A helical protein rich in arginine and glutamate poses a mixed chemical problem for a binder: its charged side chains are well hydrated and costly to bury, yet they are interspersed with nonpolar ones that water accommodates poorly. The target here is such a protein, acyl-CoA carboxylase subunit epsilon from Micromonosporaceae, and the binder is a nanobody (VHH) of 121 residues. All structures are computed, and each stated shift in binding reflects how a structure prediction model rates that variant's interface, with nothing measured.

The target sequence is: MGTTSPTKGSGFLSDEADPTPNELVAIEREMPLIEAEVALVDAEIRMLTAEGGPSALDWRRLRRAEARVLREAAALASRPSTFPRRSAA

The starting nanobody is: EVKLVESGGGLVQPGGSLRLSCAASGRTFSIYSMGWYRQTPGKQRDLVAGISPFGHANYGDSVKGRFTISRDNTKNTVYLQMNSLKPEDTAVYYCAANIPDNVDVDDPDYWGQGTQVTVSS

Predicted structure:
């Protein structure tokens, strides 16, 4: 059975090929940041749809989501890695 | 410590435009949420516009569509482009900054000294 390790530029957990052990470690390391980034998008949507404009609570929710992304990004950057780090740009 | 210095205020006719700048010095600018607030005498400071480290901008209802906040992390500067100015926009405008862990938009961590904007004939 031939095994290929395609590089995916989008989405995680493609059913087209099983990830290698090193890819599984990379996914587990990045998942908390990805979850924080999804939560940030969700908070942004809530602020954009707030009737009467953003409240102090809406702004706080957005800032908490942004702070979580910053913390998870810093945590990921401070860990040893078996792969070159990706640019955040 | 972050030091915030506003500039660009002045006197302008109704319908005119001004661009405010806020230069930040000190620690890392790129991780702070930045905001513009304004205050008329005897009143509380009101949020005019905010912009997150990720560029997500938000505006007070009275300025939506007329004001645009932006940031330039290479210059550690936040801007407020104010178009279609009205007499009710007359106020002292303050730049403010929050560290990432402070989520209270009503209590920013750092304030500038303010710049006067006057909209009058």
């Amino acid at each position: 059975m031939g095994t290929t390790s395609p590089t995916k530029g989008s989405g995680f957990l493609s059913d087209e090929a099983d990830p290698t052990p090193n890819e599984l470690v990379a996914i587990e390391r990045e998942m908390p940041l990805i979850e924080a980034e999804v939560a940030l998008v969700d908070a942004e949507i809530r602020m954009l749809t707030a009737e009467g404009g953003p409240s102090a609570l809406d702004w706080r929710r957005l800032r908490r989501a942004e702070a979580r992304v910053l913390r998870e990004a810093a945590a990921l950057a401070s860990r040893p890695s078996t792969f070159p780090r990706r640019s955040a740009a | 410590e972050v030091k915030l210095v506003e500039s660009g205020g002045g006197l302008v006719q109704p319908g005119g435009s001004l661009r405010l700048s806020c230069a930040a010095s000190g620690r890392t600018f790129s991780i702070y949420s930045m905001g513009w607030y304004r205050q008329t005498p005897g009143k509380q400071r009101d949020l005019v516009a905010g912009i997150s480290p990720f560029g997500h901008a938000n505006y007070g209802d009275s300025v939506k569509g007329r004001f645009t906040i932006s940031r330039d992390n290479t210059k550690n500067t936040v801007y407020l482009q104010m178009n279609s100015l009205k007499p009710e926009d007359t106020a002292v405008y303050y730049c403010a900054a929050n560290i990432p862990d402070n989520v209270d938009v009503d209590d920013p961590d750092y304030w500038g000294q303010g710049t006067q904007v006057t909209v009058s004939s």

Residues are numbered sequentially along each chain, without an antibody numbering scheme. Each candidate is made from the running best and compared with it. Initially that is the starting nanobody, which the model cannot place on the target with confidence.

F54W together with N98R probably leaves the binder holding the target less tightly, according to the prediction. The first change enlarges an aromatic side chain in CDR2, and the second puts a positive charge in CDR3. Neither this candidate nor the start has a reliable pose, so contacts cannot explain the loss, and both changes are dropped.

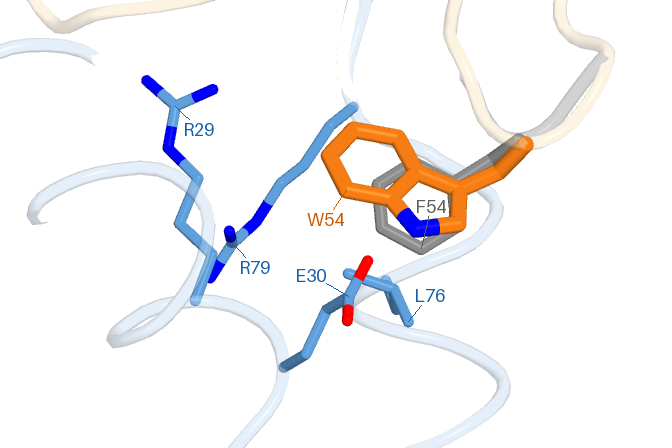
F54W is shown near target Arg29, Glu30, Leu76 and Arg79, with the old binder laid onto the new pose and, as in all close-ups, the old side chain gray, the new one orange and target residues blue. Only one of the repeated predictions is pictured each time, with dashes for its possible hydrogen bonds; the description keeps to bonds found in a majority of the models.

The variant carrying F54R and P100S is predicted to engage the target less strongly than the running best. It trades a CDR2 phenyl ring for a charged group and a rigid CDR3 proline for a small polar residue. Either change might remove useful nonpolar surface, but the placement remains uncertain and their effects cannot be separated.

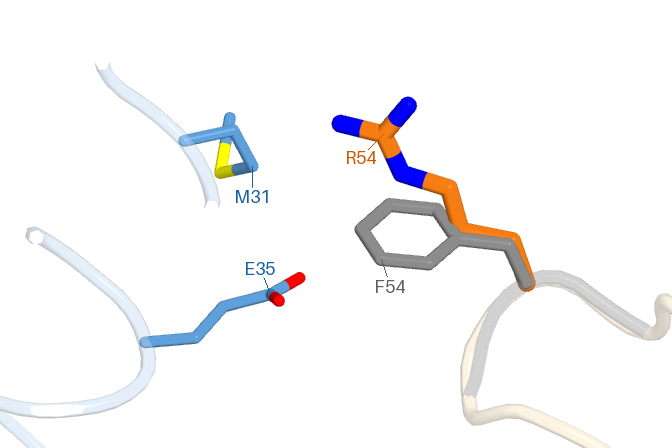
F54R is shown with target Met31 and Glu35, the old binder superimposed on the new pose.

Following H56V and D101T, the binder is expected to bind less tightly. CDR2 loses an imidazole capable of hydrogen bonding and CDR3 loses a negative charge, each in exchange for a short, branched side chain. With no dependable model of the complex, it is unclear which loss matters.

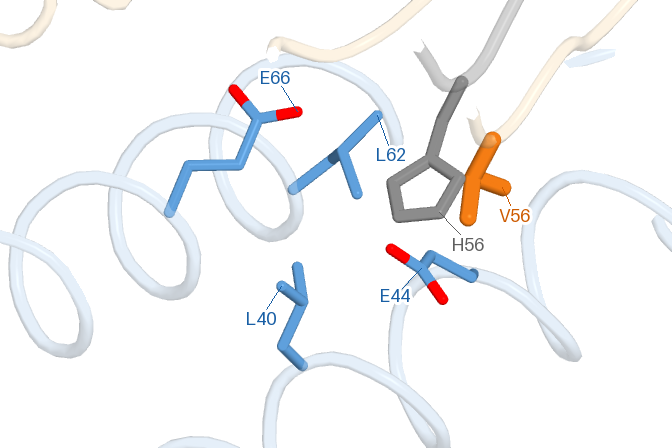
H56V is shown with target Leu40, Glu44, Leu62 and Glu66.

The modelled interface after S33Q and D104R is plausibly less stable. Glutamine lengthens a small CDR1 side chain, while arginine reverses a charge in CDR3. This candidate also lacks a settled position on the target, so no particular contact accounts for the result.

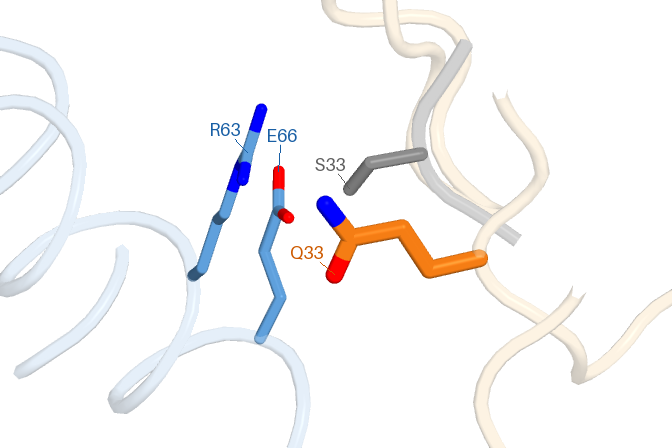
S33Q is shown with target Arg63 and Glu66.

S52N with H56N is expected to lower affinity for the target. Both changes put amides into CDR2, keeping it polar while altering the reach and geometry of its hydrogen-bonding groups. Polarity alone may therefore be insufficient here, although there are no trustworthy contacts to check this against.

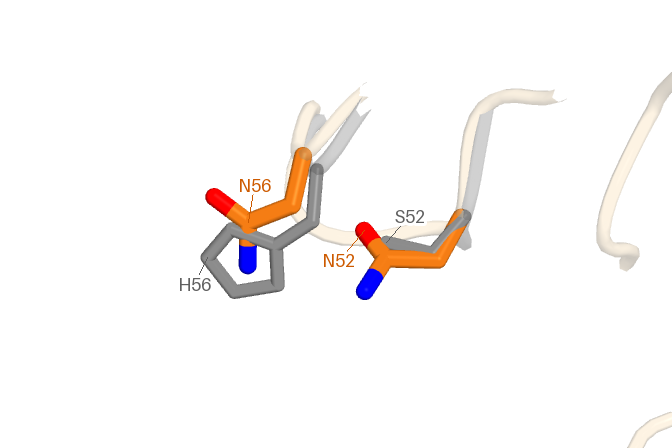
S52N and H56N are shown with the old binder laid onto the new pose and no target residue close enough to draw.

Given H56R alone, the model expects diminished binding. Here the loss can be assigned to one CDR2 position, where a long, flexible cation apparently serves less well than the compact histidine ring. The pose is too uncertain to show why.

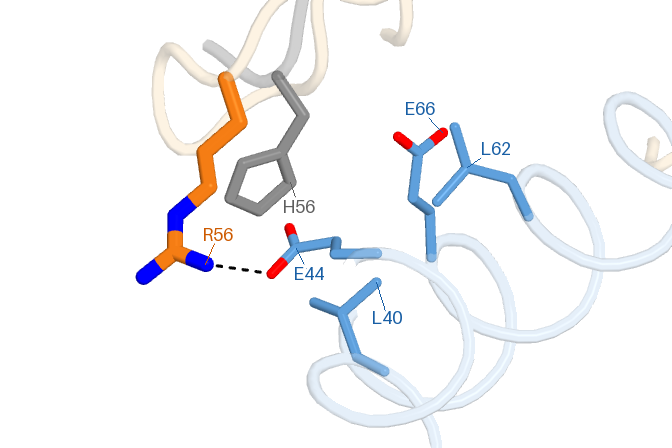
H56R is shown with target Leu40, Glu44, Leu62 and Glu66.

P53K probably leaves the binder less tightly bound in the model. Lysine releases the backbone constraint of proline and adds a positive charge to CDR2. Either could be unfavorable, and no reliable contacts are available to distinguish them.

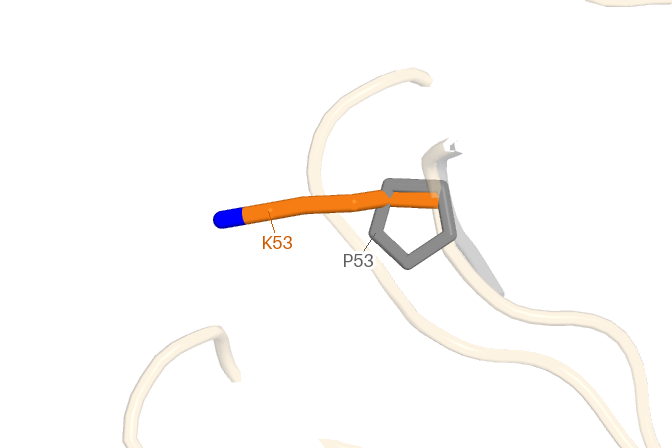
P53K is shown with the old binder superimposed on the new pose and no target residue within drawing range.

The I31L variant is predicted to engage the target about as strongly as the running best. This CDR1 change moves a branch point while preserving size and hydrophobicity, which fits a neutral outcome. The placement is still unresolved, and the starting nanobody remains the running best.

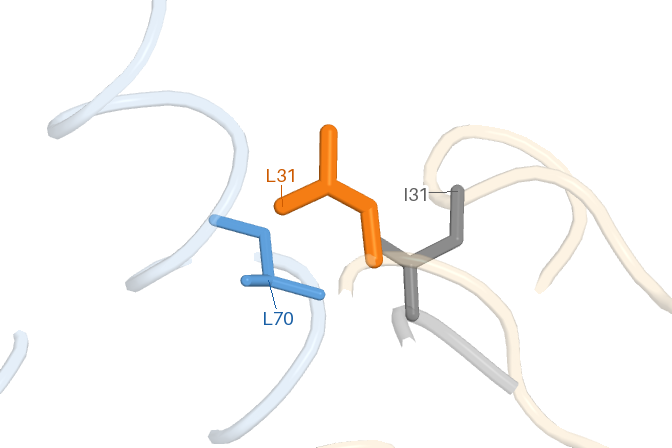
I31L is shown with target Leu70.

Following F54E, the binder is predicted to hold the target less tightly. A carboxylate is much harder to remove from water than the phenyl ring it replaces, so the result suggests that this CDR2 position prefers a nonpolar group. That inference rests on chemistry alone, since neither design docks convincingly.

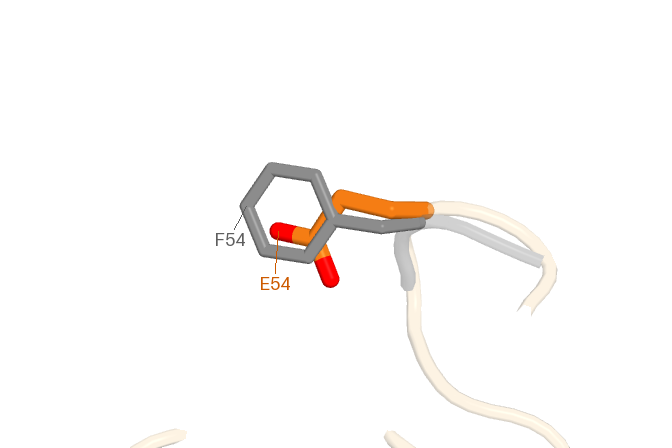
F54E is shown with the old binder laid onto the new pose and no target residue near enough to include.

The computed interface after S52T is plausibly far more stable. The nanobody now takes a defined pose, in which its Thr52 hydrogen-bonds to target Glu66 and rests against the same residue. Serine also has a hydroxyl, so the likely advantage is threonine's extra methyl group, which adds packing surface and may hold the hydroxyl in a useful orientation.

The rest of CDR2 lies across the target's helices. Binder Phe54 contacts target Leu40, Glu66, Val69 and Leu70, and its backbone hydrogen-bonds to Glu66. Binder His56 hydrogen-bonds to target Glu44 and Glu66 while touching Trp59 and Leu62. S52T is carried forward, and this candidate becomes the running best.

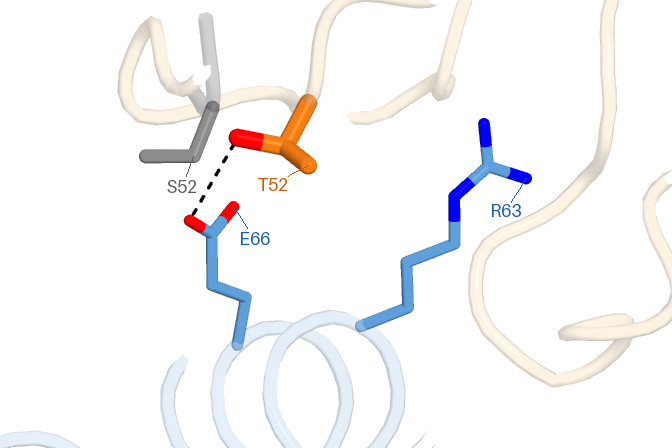
S52T is shown with target Arg63 and Glu66.

T52P combined with F54Y is expected to lower affinity sharply. The defined pose is lost, along with the modelled contacts of both residues. Proline has no hydroxyl to offer target Glu66 and may distort the loop, while tyrosine brings a hydroxyl to a ring that had sat among target Leu40, Val69 and Leu70. Either change could be responsible, and neither is kept.

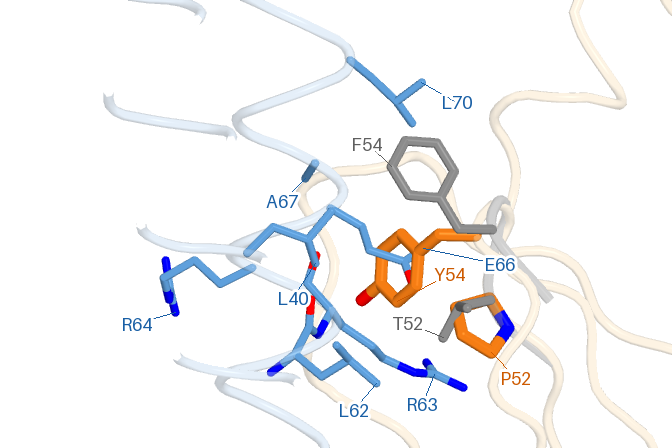
T52P and F54Y are laid onto the earlier design's pose, with target residues including Leu40, Leu62, Glu66 and Leu70.

Given T52R and N58M, the model expects greatly diminished binding. In the running best, binder Thr52 bonds to target Glu66 and binder Asn58 lies against target Trp59, whereas this candidate cannot be placed reliably. Arginine could in principle pair with a glutamate, but it may be too long for the space that threonine occupies. A contribution from the methionine cannot be excluded.

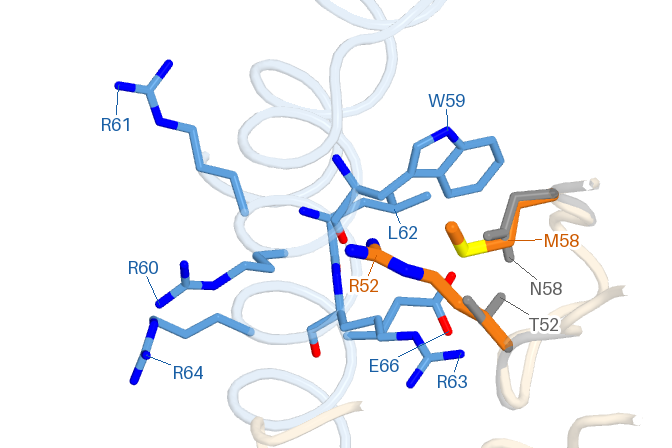
T52R and N58M are laid onto the earlier design's pose, with target residues including Trp59, Leu62, Arg63 and Glu66.

V103Q probably loosens the binder's predicted hold on the target. Val103, in CDR3, packs against target Arg63 and Arg64, whereas glutamine keeps the Arg63 contact and adds a hydrogen bond there but loses Arg64. Arginine has a hydrocarbon stretch beneath its charged tip, and a compact nonpolar side chain may suit these neighboring arginines better than an amide that must shed water to bond. Valine stays.

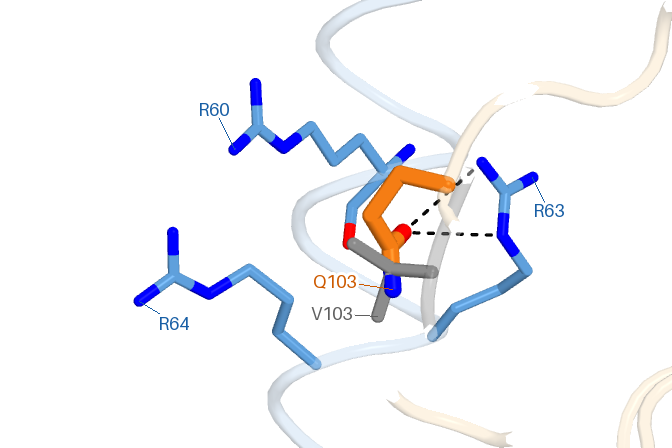
V103Q is shown with target Arg60, Arg63 and Arg64.

The F54H variant is predicted to engage the target far less strongly than the running best. Phenylalanine covers the nonpolar patch of target Leu40, Val69 and Leu70, and with histidine the model no longer settles on a pose. The imidazole is aromatic but smaller and more polar, which suggests that the patch needs hydrophobic surface as well as a flat ring. The earlier result for F54E agrees with this reading.

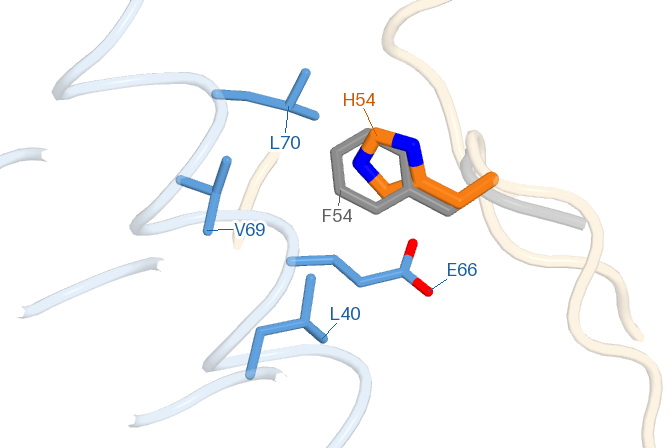
F54H is laid onto the earlier design's pose, with target Leu40, Glu66, Val69 and Leu70.

Following N58W, the binder is expected to bind about as tightly as the running best. Tryptophan lies against target Trp59, as asparagine does at this CDR2 position. Elsewhere, binder Thr52 gains contact with Trp59, binder Pro100 reaches target Leu70, and the backbone of binder Asn102 hydrogen-bonds to target Arg63, while binder His56 loses contact with Trp59. The larger ring seems to redistribute contacts without a net benefit, and Asn58 is retained.

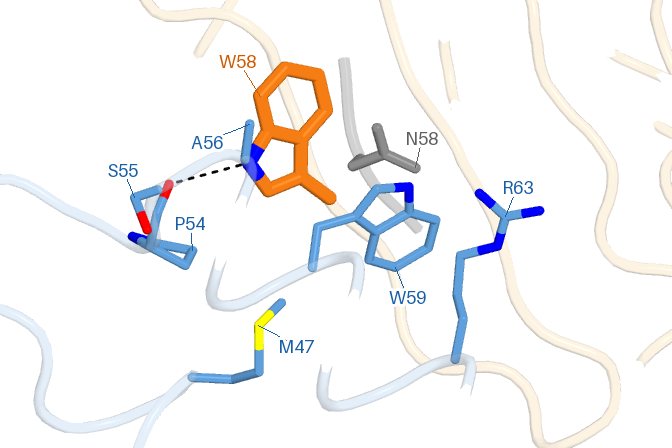
N58W is shown with target residues including Met47, Trp59 and Arg63.

The modelled interface after P53Y is plausibly less stable. Tyrosine touches target Leu70 just as proline does, but the pose shifts. Binder Tyr32 now leans on target Arg63 and hydrogen-bonds to its backbone and to target Glu66. In exchange, binder Ile31 leaves Leu70, and Glu66 loses both its packing with binder Thr52 and its hydrogen bond from the backbone of binder Phe54. The bulky ring may lever CDR2 out of its fit around Glu66, a cost that the new CDR1 contacts apparently do not repay.

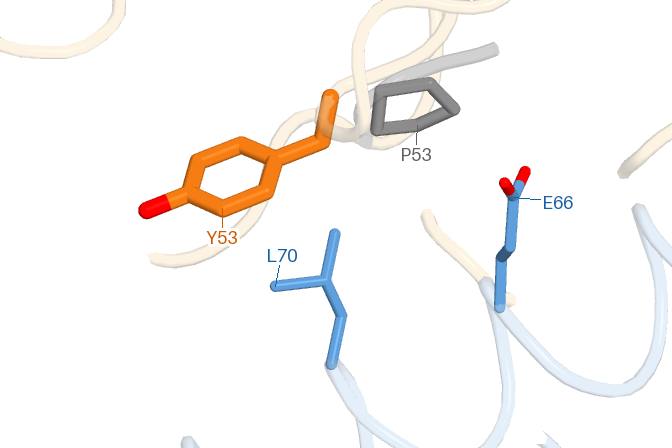
P53Y is shown with target Glu66 and Leu70.

P53L together with H56W is expected to raise affinity for the target. Where proline touches target Leu70, Leu53 rests on target Glu66 and Ala67 and makes a backbone hydrogen bond to Glu66, which proline cannot donate because it has no amide hydrogen. Trp56 gives up histidine's hydrogen bonds to target Glu44 and Glu66, but keeps the packing against Glu44, Trp59 and Leu62 and extends it to Met47 and Leu48.

Neighboring contacts adjust as well. Binder Thr52 transfers its packing from target Glu66 to Trp59, binder Pro100 gains target Leu70 as binder Phe54 loses it, and the backbone of binder Val103 bonds to target Arg63. The new backbone donor and the wider nonpolar coverage are both reasonable sources of the gain, but neither change is tested alone. Both are carried forward in the new running best.

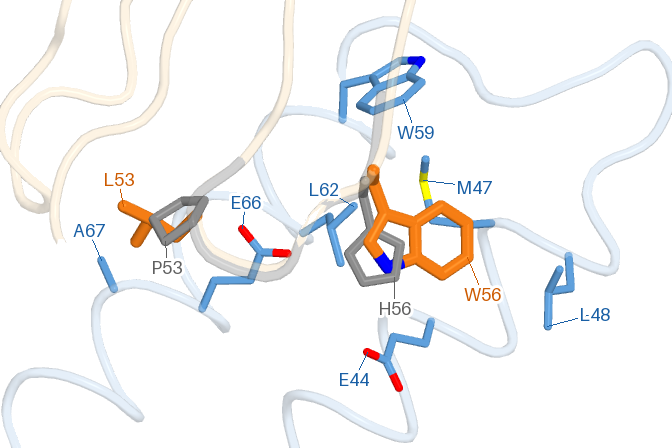
P53L and H56W are shown with target Glu44, Met47, Leu48, Trp59, Leu62, Glu66 and Ala67.

Given L53I, the model expects essentially unaltered binding. Isoleucine preserves the backbone hydrogen bond to target Glu66 but packs against Leu70 in place of Glu66 and Ala67, and binder Phe54 also regains Leu70. The two isomers appear to offer equivalent ways of filling this space while presenting the same backbone donor. The running best keeps Leu53.

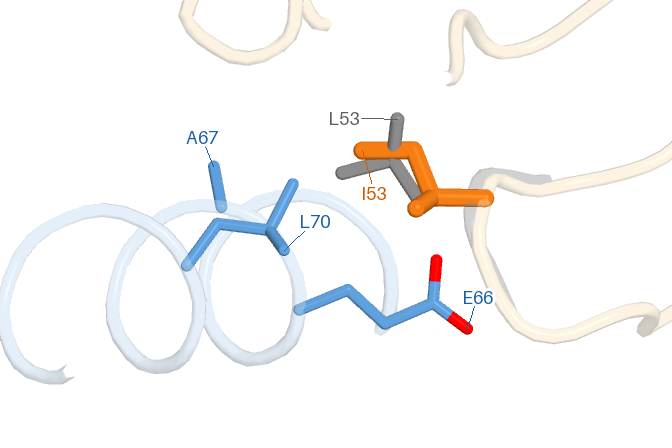
L53I is shown with target Glu66, Ala67 and Leu70.

The best design overall carries S52T, P53L and H56W. It ranks far above the start in predicted binding, and its interface is modelled with moderate confidence.

Its sequence is: EVKLVESGGGLVQPGGSLRLSCAASGRTFSIYSMGWYRQTPGKQRDLVAGITLFGWANYGDSVKGRFTISRDNTKNTVYLQMNSLKPEDTAVYYCAANIPDNVDVDDPDYWGQGTQVTVSS

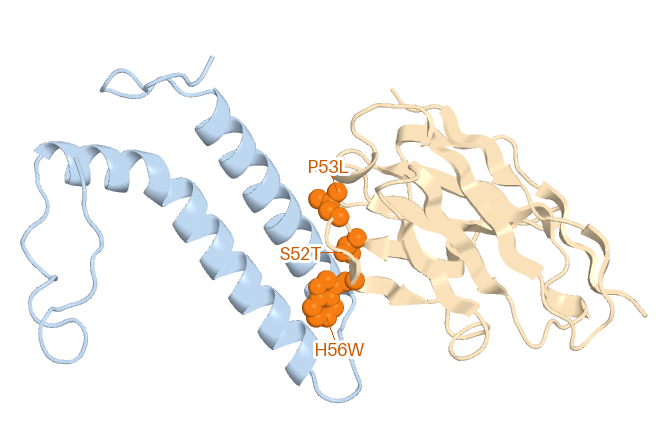
The whole final complex is shown with the target pale blue, the binder pale orange and the side chains that differ from the start as orange spheres.

The predictions favor a binder whose CDR2 supplies hydrogen bonds to target Glu66 and covers the nonpolar helical surface around it. Threonine at binder position 52 has the clearest support, offering a hydroxyl on a short, branched side chain, while the backbone at positions 53 and 54 bonds to the same glutamate. Position 54 favors phenylalanine against target Leu40 and Val69. Leucine or isoleucine at position 53 is favored in combination with tryptophan at position 56, whose broad ring spans target Glu44, Met47, Leu48, Trp59 and Leu62. Position 58 accepts either asparagine or tryptophan beside target Trp59.

Outside CDR2, the predictions favor valine over glutamine at binder position 103, against target Arg63 and Arg64. Binder Ile31 and Pro100 cover target Leu70, binder Val105 touches target Arg63, and binder Asp101 forms a salt bridge with target Arg71, although the individual worth of these contacts is not established. The changes to avoid on their own are histidine or glutamate at position 54, lysine or tyrosine at 53, arginine at 56 and glutamine at 103. Asparagine, proline and arginine at 52, like tryptophan, tyrosine and arginine at 54, appear only in paired changes with weaker predicted binding, so the case against each is less direct.